# Shaping a minibinder against a HEPN domain-containing protein

The target, a HEPN domain-containing protein: MKAEPLHEGKRWMTQAEYDLKDAEFTFKGKRYNLTCFLAQQSAEKALKAFLYSKGAEQVWGHSVAELCEEAIKIDEIFKKLKSEAAPLDKFYIPTRYPNGLPGGIPAEAFDKYDAERGLEMAKRVINFIKEKLGEE

The starting binder, 94 residues long: MSEEEKLEEKANELLEEVLGEIEDVRDEEMEKEEPNEAVLFLVIVYMGKLARIFIDYFSGKISVSQYVNSIKNARKQFREDKEVAEELFEKRKQ

Backbone model:
Amino acid sequence: MKAEPLHEGKRWMTQAEYDLKDAEFTFKGKRYNLTCFLAQQSAEKALKAFLYSKGAEQVWGHSVAELCEEAIKIDEIFKKLKSEAAPLDKFYIPTRYPNGLPGGIPAEAFDKYDAERGLEMAKRVINFIKEKLGEE
Amino acid sequence: MSEEEKLEEKANELLEEVLGEIEDVRDEEMEKEEPNEAVLFLVIVYMGKLARIFIDYFSGKISVSQYVNSIKNARKQFREDKEVAEELFEKRKQ
Repeated sequence: MKAEPLHEGKRWMTQAEYDLKDAEFTFKGKRYNLTCFLAQQSAEKALKAFLYSKGAEQVWGHSVAELCEEAIKIDEIFKKLKSEAAPLDKFYIPTRYPNGLPGGIPAEAFDKYDAERGLEMAKRVINFIKEKLGEE
Repeated sequence: MSEEEKLEEKANELLEEVLGEIEDVRDEEMEKEEPNEAVLFLVIVYMGKLARIFIDYFSGKISVSQYVNSIKNARKQFREDKEVAEELFEKRKQ
């Protein structure tokens, strides 16, 4: 049975909030690479939560910037969110290189500064989406 | 062969060993029905870090001692991050 849009959105939002809690946990443990990964995952899932809550059937992709572009089609206020949160895409790295080298320029390990910025952006996305879901 | 050249050879052997360990982790994870994406992320990040360490040494930015120590530190950090990633993953499977 196909889930109702609001129920699907809440399911994704719950997952986004878990990722944010894990990002905060790993930050306190000084695991900054994991913090950055989880911050991006949190924001990605929160944006998917919004889109599903508005009736989207299949939301593909992992880019915060691209997901914001889809949200802008529904509400232009997401232009501001996009400018603030798009840098999280620095922390999304495709993991489909099963037997090859990572593509392009080597990724660098992330530090505390990267993690602090990632957490700030993820929290901003989470809070923004919570407000939008609560306006329904 | 100089002491510095002998240390460089040892460092390059260590680098190969650490890269192999990371590749083995990647290969093992990819065989699972539900791969841990955080672990796969760490594989990419640490392979990149090791590549940067190599480039820094051969471009003259760090000494052979720093080269060896950076490789050892990267391996330690990878193992520690991987352990945390696995703990978080298992917590979610309940």

The target's site combines helices, bearing acidic D19 and D22 and hydrophobic F25, L34 and F37, with loops bearing R31, I93, T95 and residues 105 to 110. The binder meets it with its second and third helices. Every structure and outcome here is a prediction, with no experiment behind it.

## G to D at position 48, D to Y at 81, V to Y at 84

Would these mutations be expected to mature affinity?

No, predicted affinity erodes sharply, and the starting design remains the running best. Binder D81 originally pairs with target R31 and hydrogen-bonds to N33, binder V84 rests against target R31 and L34, and binder G48 grazes target A107. The variant has no reliable pose, and blame cannot be divided.

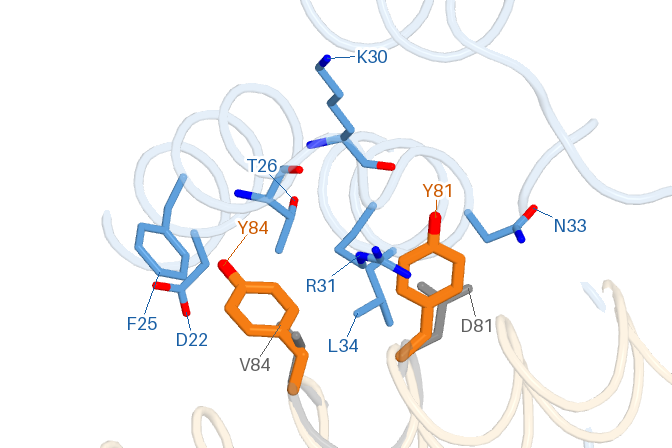
D to Y at 81 and V to Y at 84, overlaid on the earlier pose near target R31, N33 and L34, with old side chains gray, new ones orange and target residues blue. Dashes in these pictures mark polar contacts in a single prediction; the text counts only contacts that most of the models share.

## E to K at position 37

Does this variant weaken or strengthen the modelled association?

It strengthens it and becomes the running best. Binder E37 only brushes target F37 and Q41, whereas lysine lies against F37, perhaps because its long hydrocarbon stem suits the ring. Binder E80 gains packing with target R31 as V84 loses it, and binder Y46 loses its hydrogen bond to target N33.

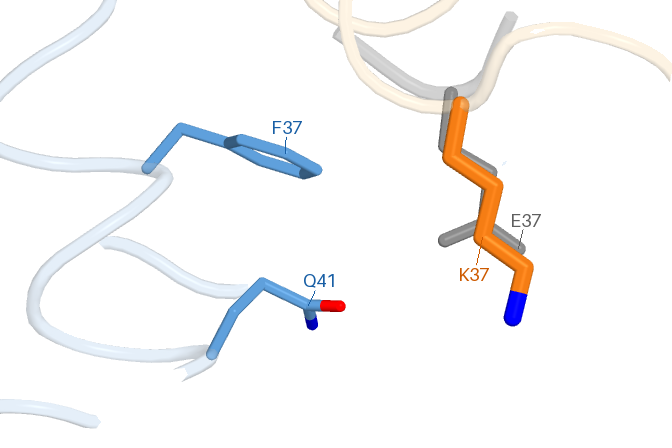
E to K at 37, beside target F37 and Q41.

## A to L at position 38, L to Y at 42, I to K at 44

What should these mutations do to binding strength?

They are predicted to weaken it greatly and are dropped. The original residues make nonpolar contacts: A38 with target F37, L42 with target L34, and I44 with target I93 and T95. No dependable pose emerges; crowding or a buried charge could be responsible.

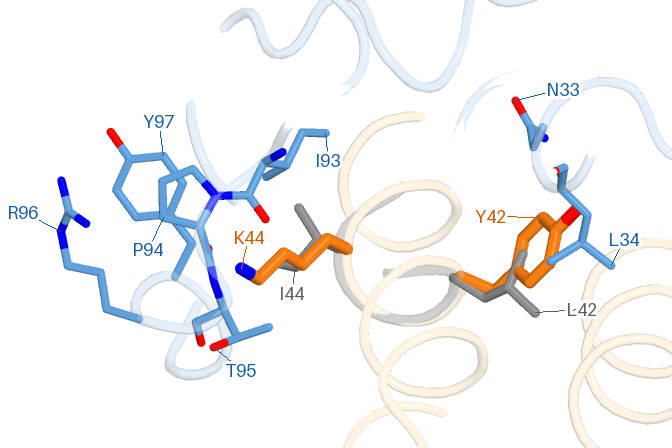
L to Y at 42 and I to K at 44, overlaid on the earlier pose near target L34, I93 and T95.

## F to W at position 41

Would ordering this mutation give a better binder?

No, a worse one is predicted, so F41 stays. It nestles among target N33, F37, I93 and F110. Tryptophan keeps the last three, reaches F91 and hydrogen-bonds to the N33 backbone, but binder L40 loses target T95. The larger ring may nudge the helix out of place.

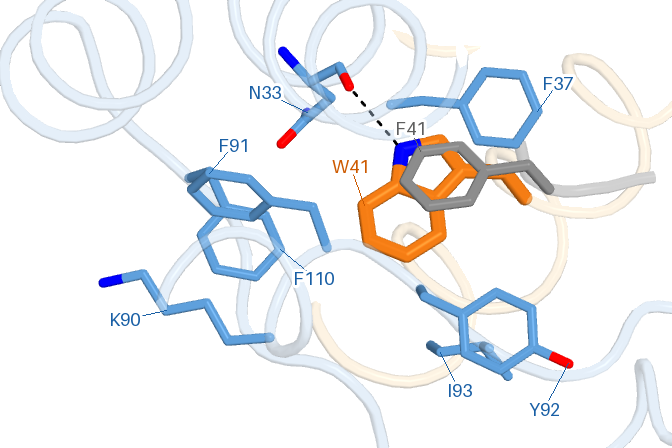
F to W at 41, among target N33, F37, F91, I93 and F110.

## A to Q at position 38, R to A at 52, A to E at 85

Consider this combination. Does it raise, lower or preserve predicted binding?

It lowers it steeply and is discarded. It removes binder R52's salt bridge to target E108 and replaces the alanines facing target F37 and L34 with larger, polar residues. Any of these could explain why no credible pose remains.

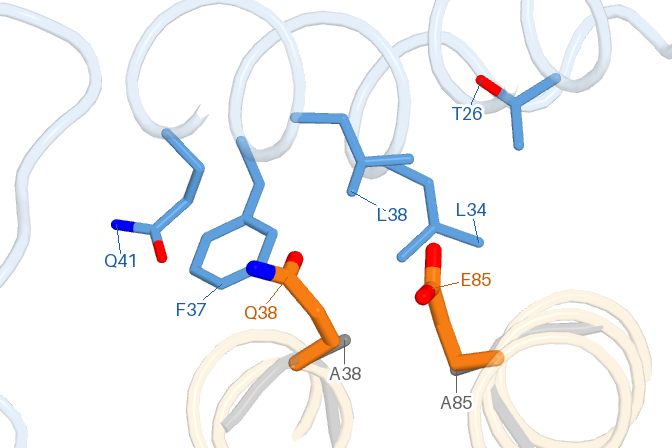
A to Q at 38 and A to E at 85, overlaid on the earlier pose near target L34 and F37.

## V to F at position 45

Does modelled binding survive this mutation intact?

No, it weakens greatly, and valine stays. Binder V45 skims target N33, A107 and E108. Phenylalanine presses against target N33, P106 and A109, but binder F41 loses target F110. The rigid ring may gain its contacts at its neighbour's expense.

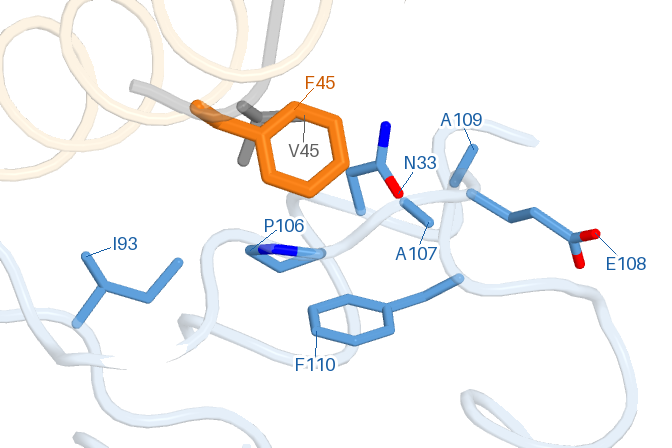
V to F at 45, near target N33, P106, A109 and F110.

## R to A at position 92

Would this count as an affinity-maturing mutation?

No, computed affinity falls steeply, and arginine is kept. Binder R92 lies against target Y18 and forms salt bridges with D19 and D22. Alanine can form neither bridge, and the pose becomes uncertain. Those attractions apparently outweigh any repulsion from nearby target K45.

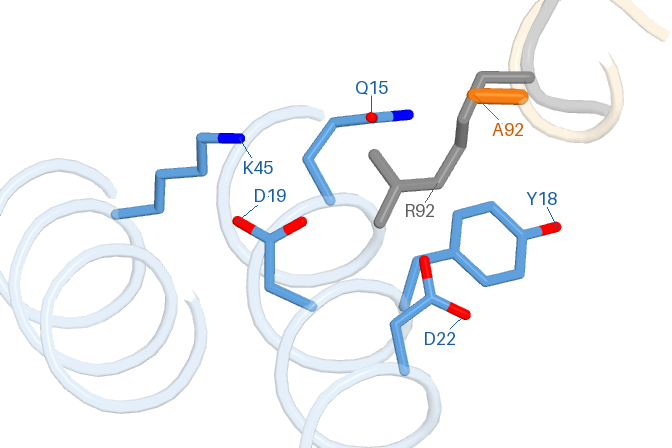
R to A at 92, overlaid on the earlier pose near target Y18, D19, D22 and K45.

## D to Y at position 81

Taken alone, does this mutation weaken or strengthen the association?

It weakens the predicted association severely and is set aside. Tyrosine cannot supply binder D81's salt bridge to target R31, and no reliable pose results. This mutation could by itself account for the first step's outcome.

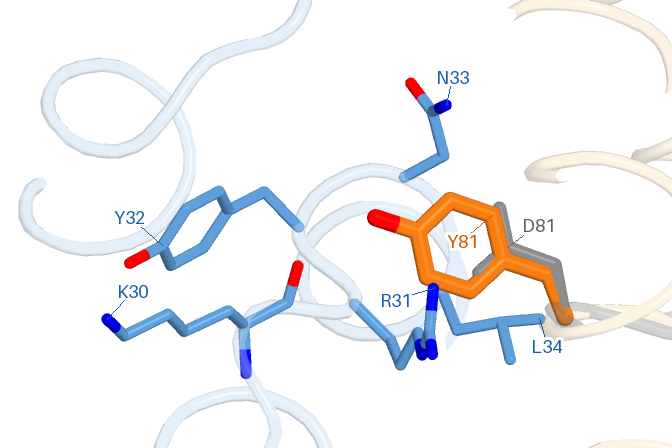
D to Y at 81, overlaid on the earlier pose near target R31 and N33.

## M to N at position 47, K to R at 49, V to S at 84

What would these mutations be expected to do to binding?

They probably weaken it greatly and are not kept. Binder position 47 has no lasting contact either way, and the new R49 merely grazes target residues 107 to 109. Serine loosens V84's hold on target L34, while binder L40 loses target T95. Reduced hydrophobic packing is a plausible cause.

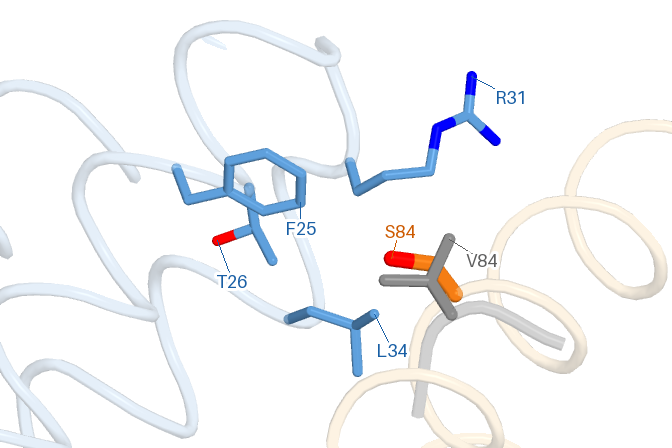
V to S at 84, near target T26, R31 and L34.

## A to Y at position 38

Is this mutation worth ordering for a better binder?

No, a far worse binder is predicted, so alanine stays. Binder A38 sits against target F37, and with tyrosine the complex has no trustworthy pose. There seems to be too little room for a ring.

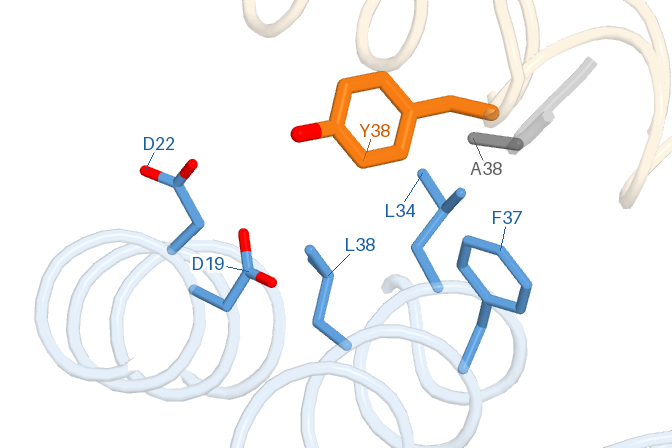
A to Y at 38, near target L34, F37 and L38.

## Y to F at position 46, V to R at 84, A to R at 85

Do these mutations raise, lower or preserve computed binding?

They lower it sharply and are discarded. Binder Y46 only brushes target N33, while binder V84 and A85 both cover target L34. Two arginines beside that leucine, near positive target R31, may explain the lack of a settled pose, though no mutation is isolated.

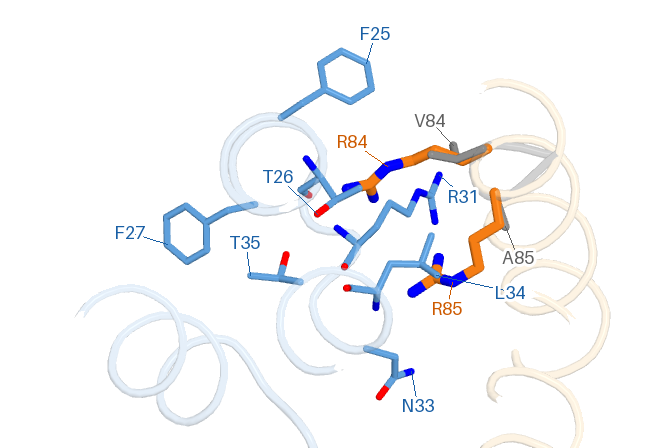
V to R at 84 and A to R at 85, overlaid on the earlier pose near target R31 and L34.

## L to R at position 19, V to K at 45, Q to H at 77

Does binding come through these mutations intact?

No, it is predicted to weaken greatly, and the running best stands. Binder L19 has no lasting target contact, V45 skims target N33, A107 and E108, and Q77 grazes target R31. These light contacts do not explain why the variant lacks a reliable pose.

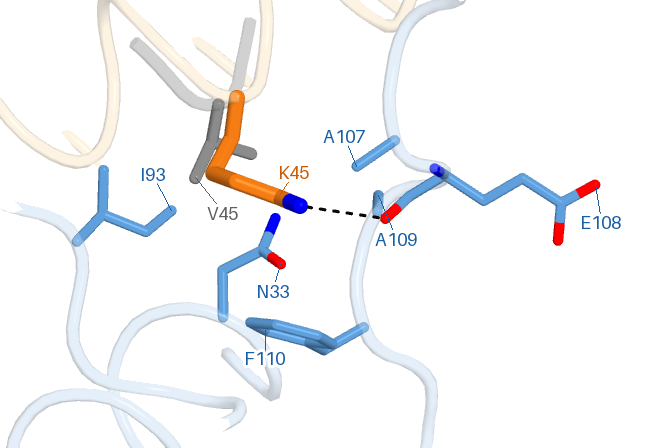
V to K at 45, near target N33, A107 and E108.

## F to L at position 41

Would this mutation mature affinity?

No, modelled affinity erodes severely, and F41 stays. Leucine is still hydrophobic but yields no dependable pose, perhaps because it underfills the space among target N33, F37, I93 and F110. With tryptophan also worse, size and shape both seem to matter.

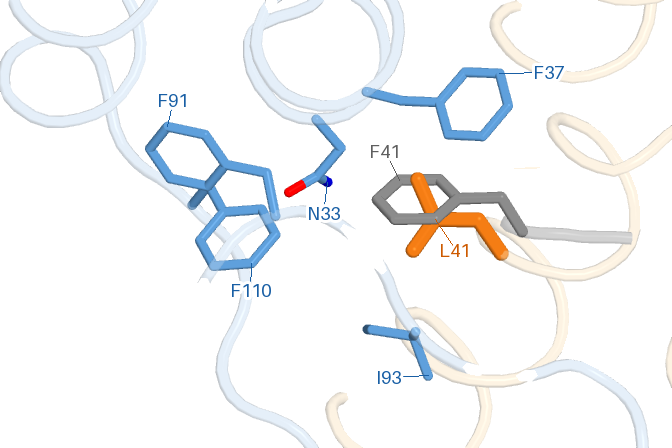
F to L at 41, among target N33, F37, I93 and F110.

## A to S at position 38, D to G at 81, R to D at 92

Does this variant weaken or strengthen the predicted association?

It weakens it drastically and is dropped. Binder position 38 turns polar beside target F37, position 81 loses the charge that pairs with target R31, and position 92 turns negative where it faced target D19 and D22. The pose is unresolved, and each mutation may contribute.

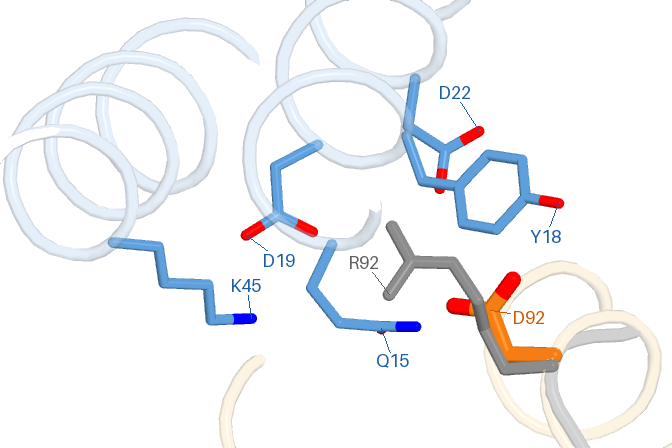
R to D at 92, overlaid on the earlier pose near target D19, D22 and K45.

## D to W at position 81

What should this mutation do to binding strength?

It is expected to weaken it greatly, so aspartate stays. Like tyrosine, tryptophan gives up the salt bridge to target R31 and leaves no credible pose. Lost charge, added bulk or both could be the cause.

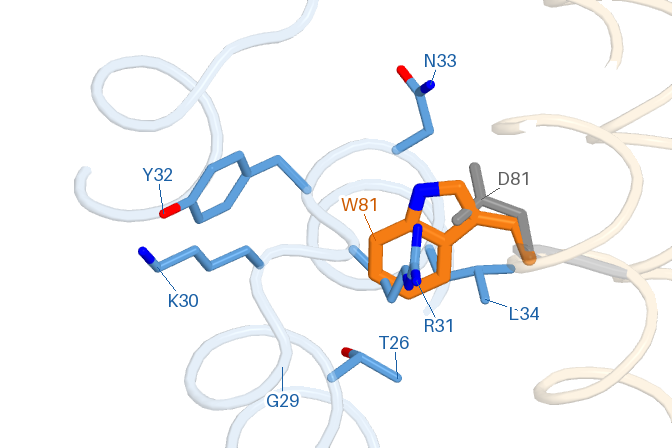
D to W at 81, overlaid on the earlier pose near target R31 and N33.

## V to L at position 45, K to I at 49, D to Y at 56

Would ordering this variant give a better binder?

Yes, a far better one is predicted, and it becomes the running best. Binder L45 settles against target N33 and P106, which valine at most skimmed. Binder I49 rests on target E108 and A109, where lysine had no lasting contact. Position 56 makes no steady contact either way.

Elsewhere, binder Y46 regains its hydrogen bond to target N33, binder R52 meets target A107, and binder Q77 forms a backbone hydrogen bond with target R31, though binder E80 loses its packing there. Aliphatic side chains may fit this loop well, but no single mutation can take the credit.

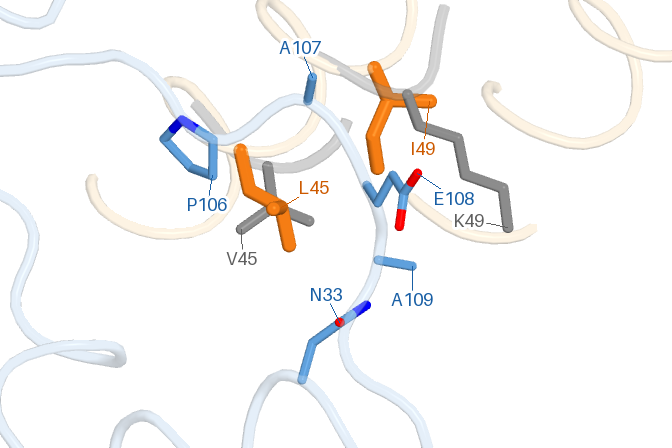
V to L at 45 and K to I at 49, near target N33, P106, E108 and A109.

## M to F at position 30, Y to F at 46, D to I at 81

Consider these mutations. Do they raise, lower or preserve binding?

They lower predicted binding sharply and are not kept. Binder M30 has no lasting target contact, but binder Y46 and D81 both hydrogen-bond to target N33, and D81 pairs with target R31. The replacements lack those polar groups, which may be why no reliable pose emerges.

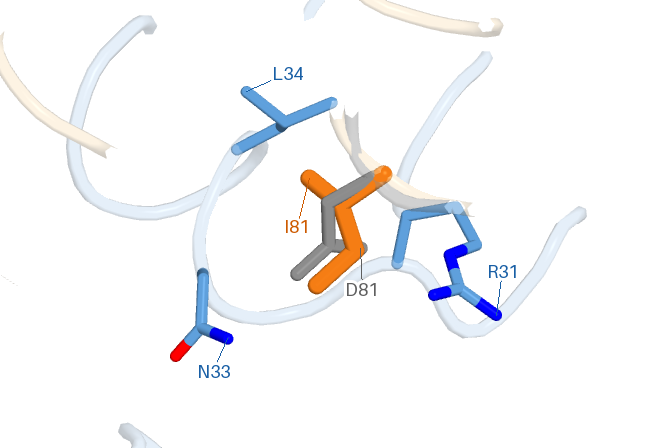
D to I at 81, overlaid on the earlier pose near target R31, N33 and L34.

## What the target wants from a binder

The best design overall carries E to K at position 37, V to L at 45, K to I at 49 and D to Y at 56. It is predicted to bind far better than the start, with a confidently modelled interface.

Its sequence: MSEEEKLEEKANELLEEVLGEIEDVRDEEMEKEEPNKAVLFLVILYMGILARIFIYYFSGKISVSQYVNSIKNARKQFREDKEVAEELFEKRKQ

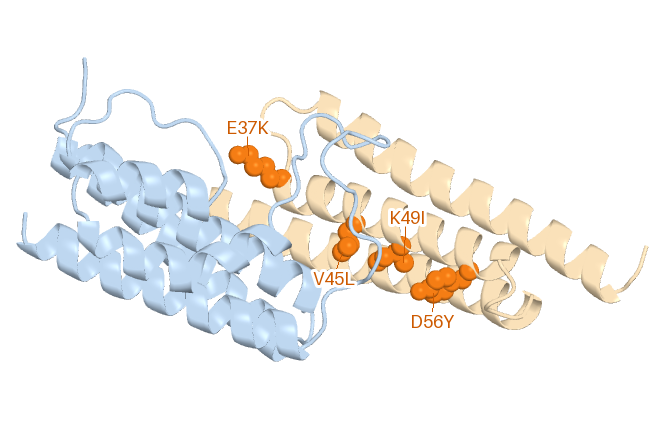
The final complex, with the target pale blue, the binder pale orange and the mutated side chains as orange spheres.

The predictions favor a closely fitted hydrophobic centre: phenylalanine at binder position 41 among target F37, I93 and F110, alanine at 38 against target F37, and binder L42, V84 and A85 over target L34. Binder L40 and I44 cover target T95. Lysine is preferred to glutamate at binder position 37, and binder L45 and I49, tested only together with Y56, suit the target's 106 to 109 loop.

Around that centre, the predictions favor complementary charges, above all binder R92 facing target D19 and D22, and binder D81 facing target R31. The final model also pairs binder R52 with target E108 and binder Y46 with target N33, though neither is tested alone.

On these predictions, avoid large rings at binder positions 38, 45 and 81, resizing F41, and removing the charge at 81 or 92. Charged or polar residues over target L34 also look unfavorable, although that evidence comes only from combined mutations.